# Designing a minibinder against a Digenea MD-2-related protein

The target was an MD-2-related lipid-recognition domain-containing protein from Digenea. Its binding site was a largely hydrophobic surface of strands and adjoining loops.

Target sequence: MLLPFVILTSLLSISLGQWMNPLYMDCGSKTGKVNSLEVVPCEGPSCTLHRGKNSTIKLGFQSNVFVQAGSVAVHGVIAHVPVPFSLDNSHICDFLTPSCPIQPNQLYMYTFSLLVHSSYPPIRLDIRWELRDDSGSDIACVQFPAQIHD

Starting minibinder, 93 residues: GLSEEQRRDLEEIFRALAEKTGFFGRPTLDRRVFARPGEPLPPPYSPEDIVDELSDSGNSQKSILLFIAILAKQKGLAPEDVERMRRIADSLQ

Backbone model:
Amino acid sequence: MLLPFVILTSLLSISLGQWMNPLYMDCGSKTGKVNSLEVVPCEGPSCTLHRGKNSTIKLGFQSNVFVQAGSVAVHGVIAHVPVPFSLDNSHICDFLTPSCPIQPNQLYMYTFSLLVHSSYPPIRLDIRWELRDDSGSDIACVQFPAQIHD
Amino acid sequence: GLSEEQRRDLEEIFRALAEKTGFFGRPTLDRRVFARPGEPLPPPYSPEDIVDELSDSGNSQKSILLFIAILAKQKGLAPEDVERMRRIADSLQ
């Protein structure tokens, strides 16, 4: 009883933030499609990314093509100007369930935790997150509004 | 705002970012993705266009420049250019 209650309480707290979070758009998925996007924590249609803390993206997708490795690209879009984030690890396969290689027309979940660097200034931007196939085409492209604070 | 000298310095730095690292004009964020059938493709971002865009986001120019400087450093912009950009940002509100 206590374990299920604690799990439900934790899920309820996360769900309240995640039910509104975030509004996103498909920014050009070509060789696949986006099924879902969650960002944790996120407390509304625009996500507050807290400096010095992790923000986790959960991106559900399908690919139309076989993907052996692929790659990830992330940009902050400020007034239509894309500015690339450097990821320590841009390998899709290190963050994928089920594992690579990616088979056509199967459901996958990409989960990545990004540390929001404490030196970032307060800024409003869109986050553009791209999963690319072996040819560099977008399997999945999501863009969602965010702000960096604290 | 930016002085004329500061604007020219930023344009020079952004040109280096765009030309050597592909910082702003990456193909997946190319304006061609947004073109409709039968419409001309939008022009690529120039360093001058980027400087102009910085004022139109609801962010302070200082915050935008500091953010770009941090990411540009991570992408290998020369340390002296990162520092020039930081000094410009520090002079702003």

The site centred on two target stretches, Ile78 to Ser86 and Ser119 to Leu125. The binder met them with its second and third helices and several loops. All structures and binding effects described here were computed, not measured. Each edit was made on the best design so far and compared with it, and was carried forward only where stated.

## 1. Phe23→Tyr

Binder Phe23, in a loop, rested against target Val83 and Pro84. Changing it to tyrosine was predicted to impair binding severely. Tyr23 held no stable contact, and binder Leu71 and Lys75 lost target Tyr120 and Ser86, respectively. The added hydroxyl probably suited this nonpolar patch poorly.

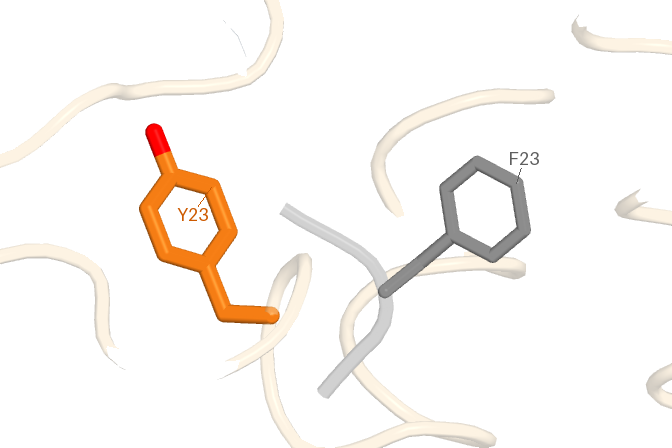
Phe23→Tyr, with the old side chain gray and the new one orange; target residues, blue in close-ups, are too distant to appear here. In every panel, a dashed line is a polar contact in that particular model; only those that persist from model to model count as bonds in the text.

## 2. Gln74→Glu

Binder Gln74, on helix 3, only grazed target Ser86 and Tyr120. Glutamate was predicted to be harmless but no better. It brushed the same residues and target His117, suggesting that this peripheral position could accommodate a charge on a similarly shaped side chain.

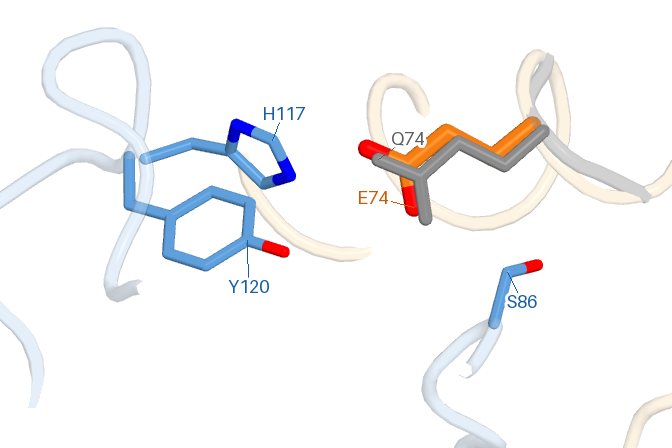
Gln74→Glu beside target Ser86, His117 and Tyr120.

## 3. Asn59→Lys

Binder Asn59, in a loop, lay against target Ile123 and Arg124 and hydrogen-bonded to the Arg124 backbone. With lysine, predicted affinity decreased sharply. The binder could not be placed reliably, so its new contacts were unknown. Lysine may have sacrificed the hydrogen bond while bringing positive charge near the arginine.

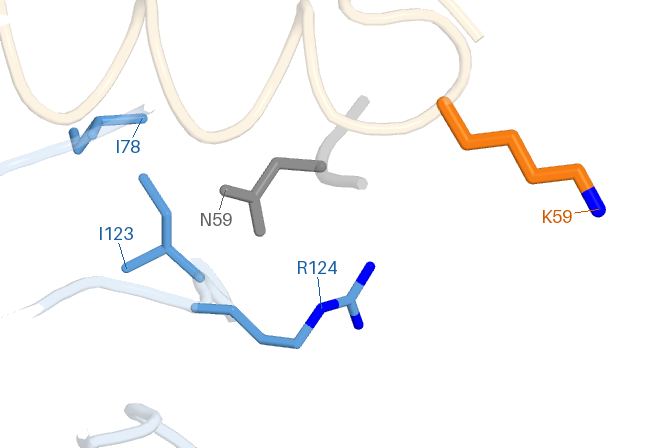
Asn59→Lys overlaid on the earlier pose, with target Ile78, Ile123 and Arg124.

## 4. Phe67→Gln

Binder Phe67 projected from helix 3 among target Ile78, Phe85, Tyr120, Pro121, Ile123 and Leu125. Glutamine was predicted to be very harmful, and no trustworthy arrangement of the complex emerged. A flexible polar amide was presumably a poor substitute for a ring in this hydrophobic pocket.

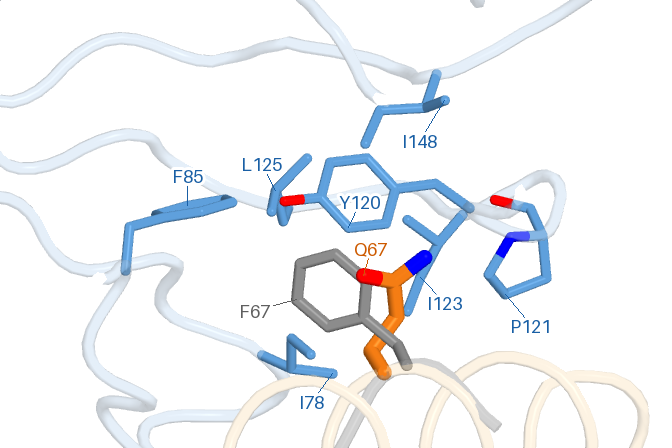
Phe67→Gln overlaid on the earlier pose, with target residues including Ile78, Phe85 and Tyr120.

## 5. Asn59→His

Histidine replaced binder Asn59, which touched target Ile123 and bonded to the backbone of target Arg124. Predicted affinity decreased greatly. His59 made no lasting contact, and binder Phe24, Phe67 and Lys75 lost target Val81, Leu125 and Pro84, respectively. New contacts, including a hydrogen bond from binder Arg26 to the target Gly136 backbone, did not compensate. The ring probably could not reproduce asparagine's bonding geometry.

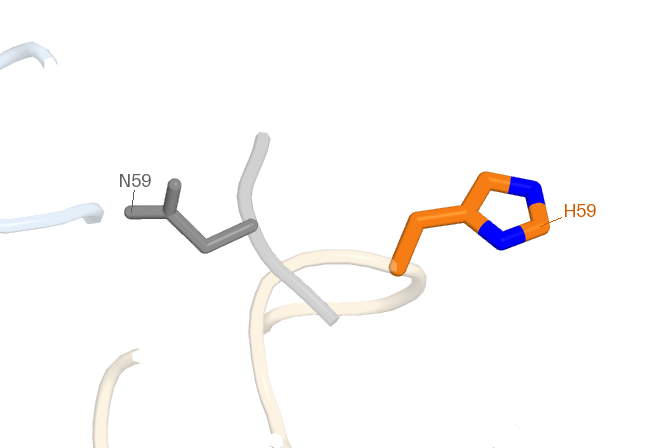
Asn59→His, with the old binder overlaid on the new pose and no target residue in drawing range.

## 6. Phe24→Tyr

Binder Phe24, another loop residue, leaned on target Val81. Tyrosine here was predicted to impair binding greatly. The binder's placement became uncertain, so the cost of burying a hydroxyl against valine remained only a plausible explanation.

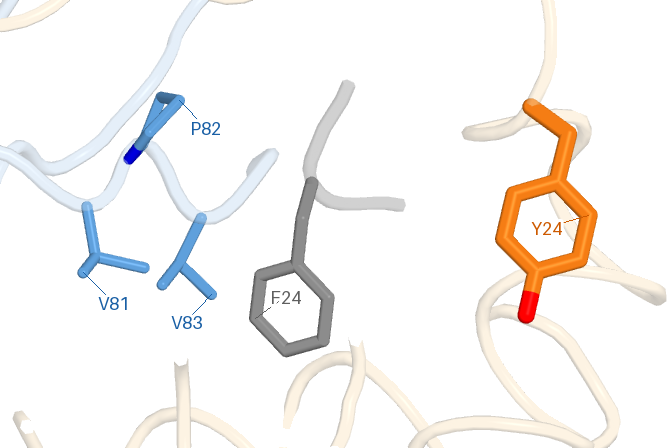
Phe24→Tyr overlaid on the earlier pose, with target Val81, Pro82 and Val83.

## 7. Phe67→Tyr

This edit added a hydroxyl to binder Phe67, whose neighbours included target Ile78, Phe85 and Leu125. It was predicted to be strongly harmful, and the complex could not be modelled with confidence. Aromatic character alone was apparently insufficient: the pocket may have offered the hydroxyl neither room nor a partner.

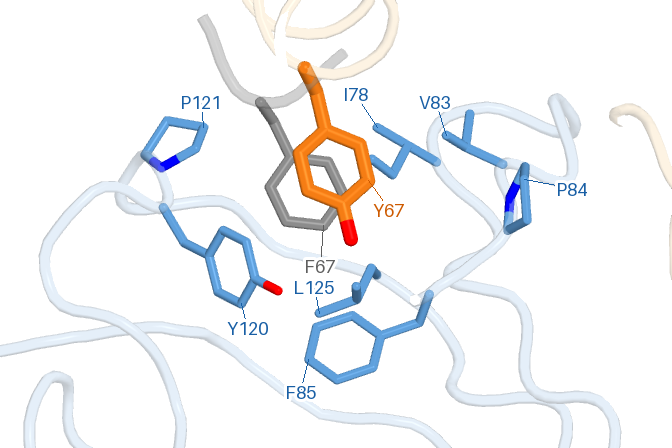
Phe67→Tyr among target residues including Ile78, Phe85, Tyr120 and Leu125.

## 8. Gln74→Ile

Isoleucine replaced binder Gln74, which lightly touched target Ser86 and Tyr120. A large decrease in predicted affinity followed. Ile74 skimmed only Ser86, and neighbouring binder Lys75 lost its contact with that serine. Since glutamate had been tolerated, the position may have preferred a flexible polar side chain to a branched hydrophobic one, though the contact changes were small for such an effect.

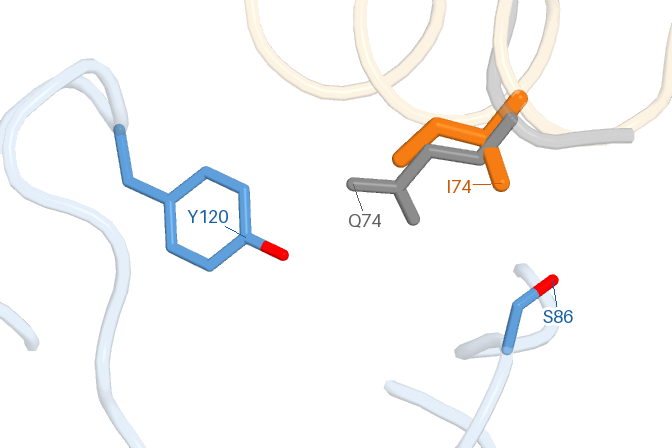
Gln74→Ile beside target Ser86 and Tyr120.

## 9. Phe23→Leu

Leucine took the place of binder Phe23, which covered target Val83 and Pro84. The edit was predicted to impair binding badly. Leu23 still touched both residues, although binder Leu71 lost target Tyr120. The contacts explained little, but together with the tyrosine result, the outcome suggested a need for a flat, wholly nonpolar ring.

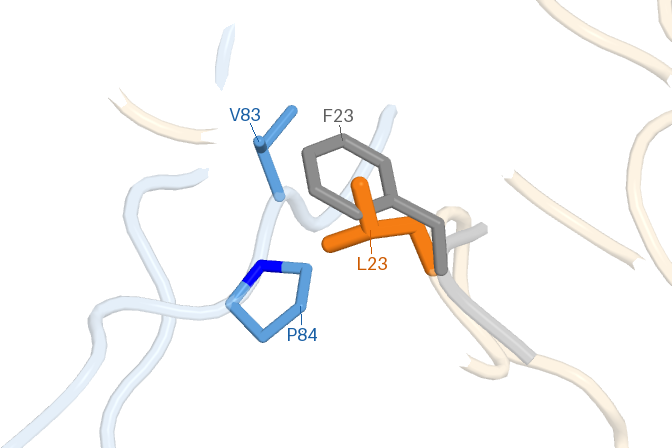
Phe23→Leu with target Val83 and Pro84.

## 10. Ser46→Leu

Binder Ser46 sat in a loop, with no persistent target contact. Leucine was predicted to improve binding, and this became the best design so far. Leu46 made no persistent contact either, so the interface did not explain the gain. It may have steadied the loop carrying binder Tyr45, which lay beside target His80 and Val81 at the start.

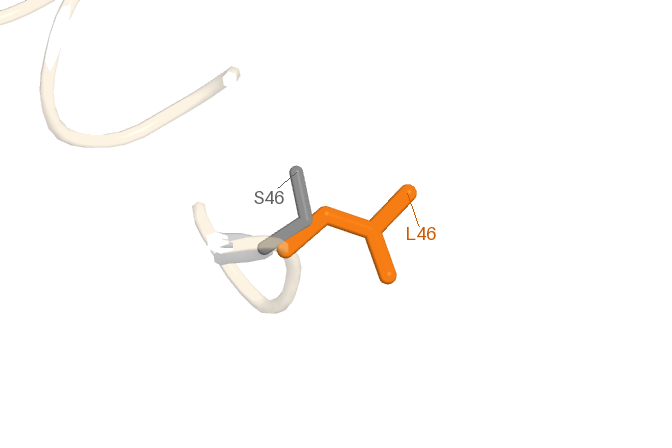
Ser46→Leu, with no target residue near enough to be drawn.

## 11. Ile50→Leu

In the design now carrying Leu46, binder Ile50 on helix 2 touched target Val81. Predicted affinity decreased when it became leucine. Leu50 still reached the valine, but binder Ile70 and Leu71 lost target Ser119 and Tyr120, respectively. Moving the side chain's branch point may have altered how helix 3 sat.

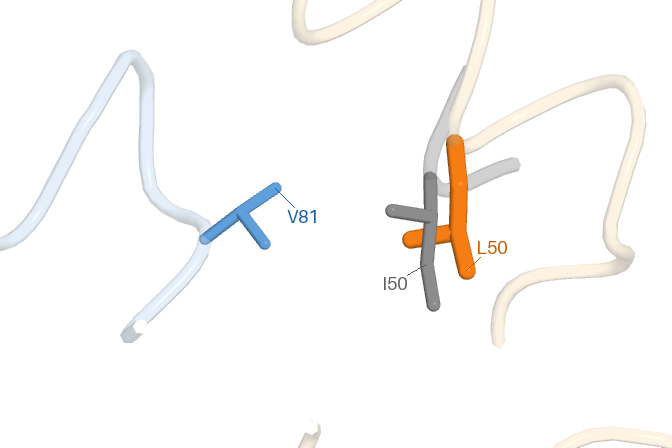
Ile50→Leu beside target Val81.

## 12. Leu29→Ile

Binder Leu29, in a loop, had no regular partner on the target. Isoleucine left predicted affinity essentially unchanged and likewise found no partner. Binder Tyr45 gained target Val81 while binder Leu66 lost target Pro121, changes that may have offset each other.

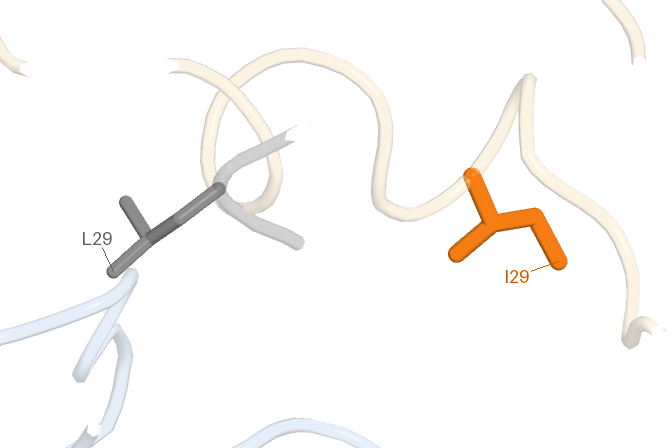
Leu29→Ile, with the old binder overlaid on the new pose and no target residue in drawing range.

## 13. Ser63→Asp

Binder Ser63, on helix 3, touched target Pro121 and hydrogen-bonded to the target Pro122 backbone. Aspartate was predicted to be helpful, and it joined Leu46 in the best design so far. Asp63 lacked that bond but nestled against both prolines. Binder Phe67 gained target Val83, while binder Leu66 lost target Pro121. Better seating of the helix may have outweighed the losses; no salt bridge appeared to account for the gain.

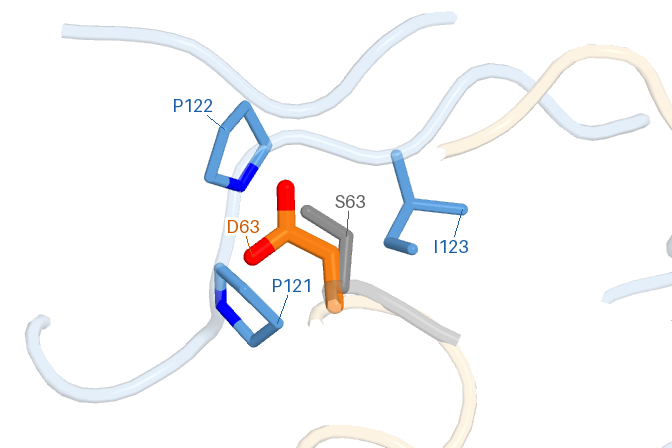
Ser63→Asp with target Pro121, Pro122 and Ile123.

## 14. Thr28→Val

Binder Thr28 was a loop residue without sustained target contact. Valine was predicted to be harmless, with no benefit. It too stayed clear of the target, so exchanging a hydroxyl for a methyl group probably mattered little here.

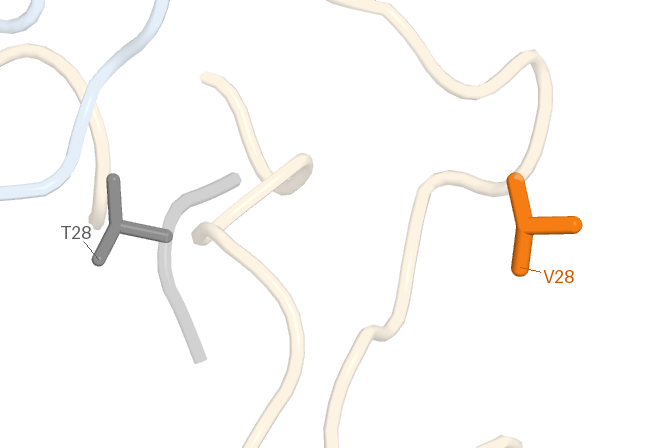
Thr28→Val, with the old binder overlaid on the new pose and no target residue close enough to show.

## 15. Asn59→Glu

Glutamate replaced binder Asn59, which still touched target Ile123 and bonded to the target Arg124 backbone. Predicted affinity decreased steeply. The binder shifted, and Glu59 formed no stable contact despite its charge being opposite to arginine's. Binder Ile64 gained target Ile78, but binder Phe24 lost target Val81 and Val83, and binder Glu53 lost target Ala79. Like lysine and histidine, glutamate probably could not stand in for a short amide bonding to backbone.

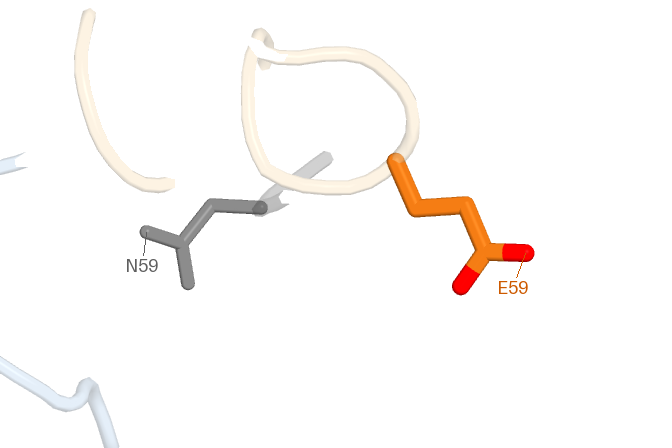
Asn59→Glu, with the old binder overlaid on the new pose and no target residue in drawing range.

## 16. Phe24→Tyr

This edit recurred in the design carrying Leu46 and Asp63, where binder Phe24 touched target Val81 and Val83. It was again predicted to be very harmful. Tyr24 scarcely reached Val81, binder Glu53 lost target Ala79 and its hydrogen bond to target His80, and binder Phe67 lost target Val83. New contacts, such as binder Phe23 with target Pro82, suggested that the hydroxyl had forced a less favorable fit.

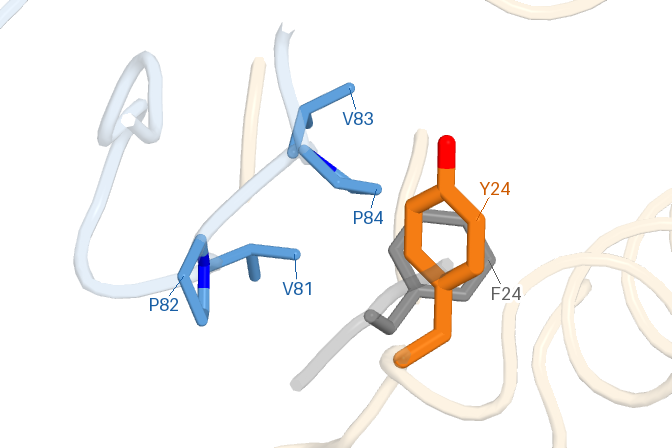
Phe24→Tyr with target Val81, Pro82, Val83 and Pro84.

## 17. Phe67→Trp

The pocket around binder Phe67 now also included target Val83 and Ile148. Tryptophan was predicted to impair binding severely. It kept most pocket contacts and reached target Gly76 but lost Ile148, while binder Ile70 and Leu71 lost target Ser119 and Tyr120. The larger ring may have wedged helix 3 away from that target loop.

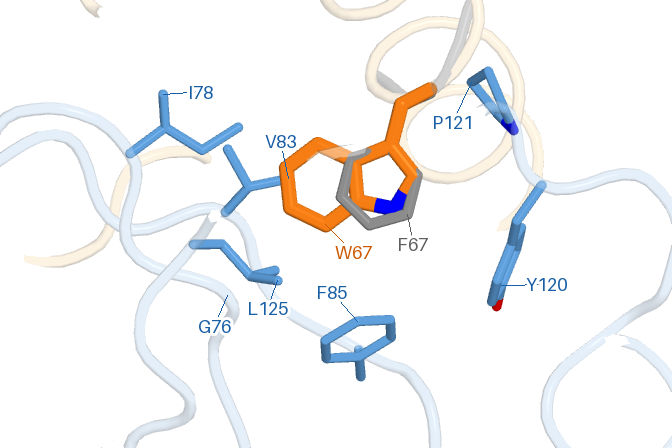
Phe67→Trp among target residues including Gly76, Ile78, Phe85 and Tyr120.

## The final design and the target's preferences

The best design overall was Ser46→Leu/Ser63→Asp. It was predicted to bind far better than the start, with a confidently modelled interface.

Final sequence: GLSEEQRRDLEEIFRALAEKTGFFGRPTLDRRVFARPGEPLPPPYLPEDIVDELSDSGNSQKDILLFIAILAKQKGLAPEDVERMRRIADSLQ

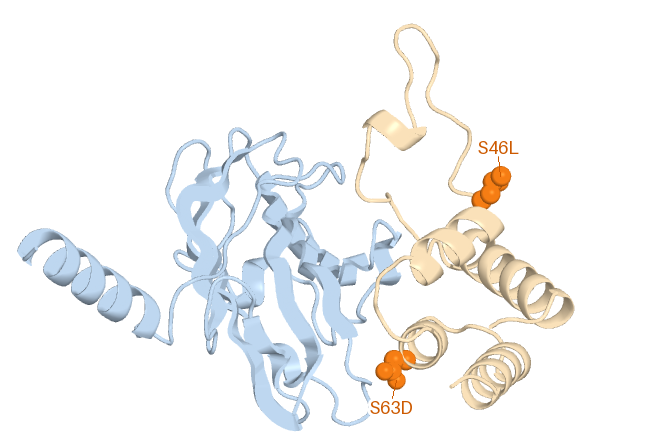
The final complex, with the target pale blue, the binder pale orange and the Ser46→Leu/Ser63→Asp side chains as orange spheres.

The predictions favored a closely fitted hydrophobic interface. Binder Phe67 filled the pocket around target Ile78, Phe85, Tyr120 and Leu125, supported by binder Ile68, Ile70 and Leu71. Binder Phe23, Phe24, Tyr45, Ile50 and Leu54 covered the target strand from Val81 to Pro84. Phenylalanine beat every alternative tried at binder positions 23, 24 and 67, and isoleucine beat leucine at 50.

Around this core, the predictions favored binder Asn59 against the target Arg124 backbone, Asp63 against the target prolines, glutamine or glutamate at 74, and Leu46 outside the direct interface. Binder Glu53 bonded to target His80 but was never varied. The changes to avoid were hydroxyls on the interface phenylalanines, a smaller side chain at 23, a polar or bulkier one at 67, a longer or bulkier one at 59, and a branched hydrophobic one at 74.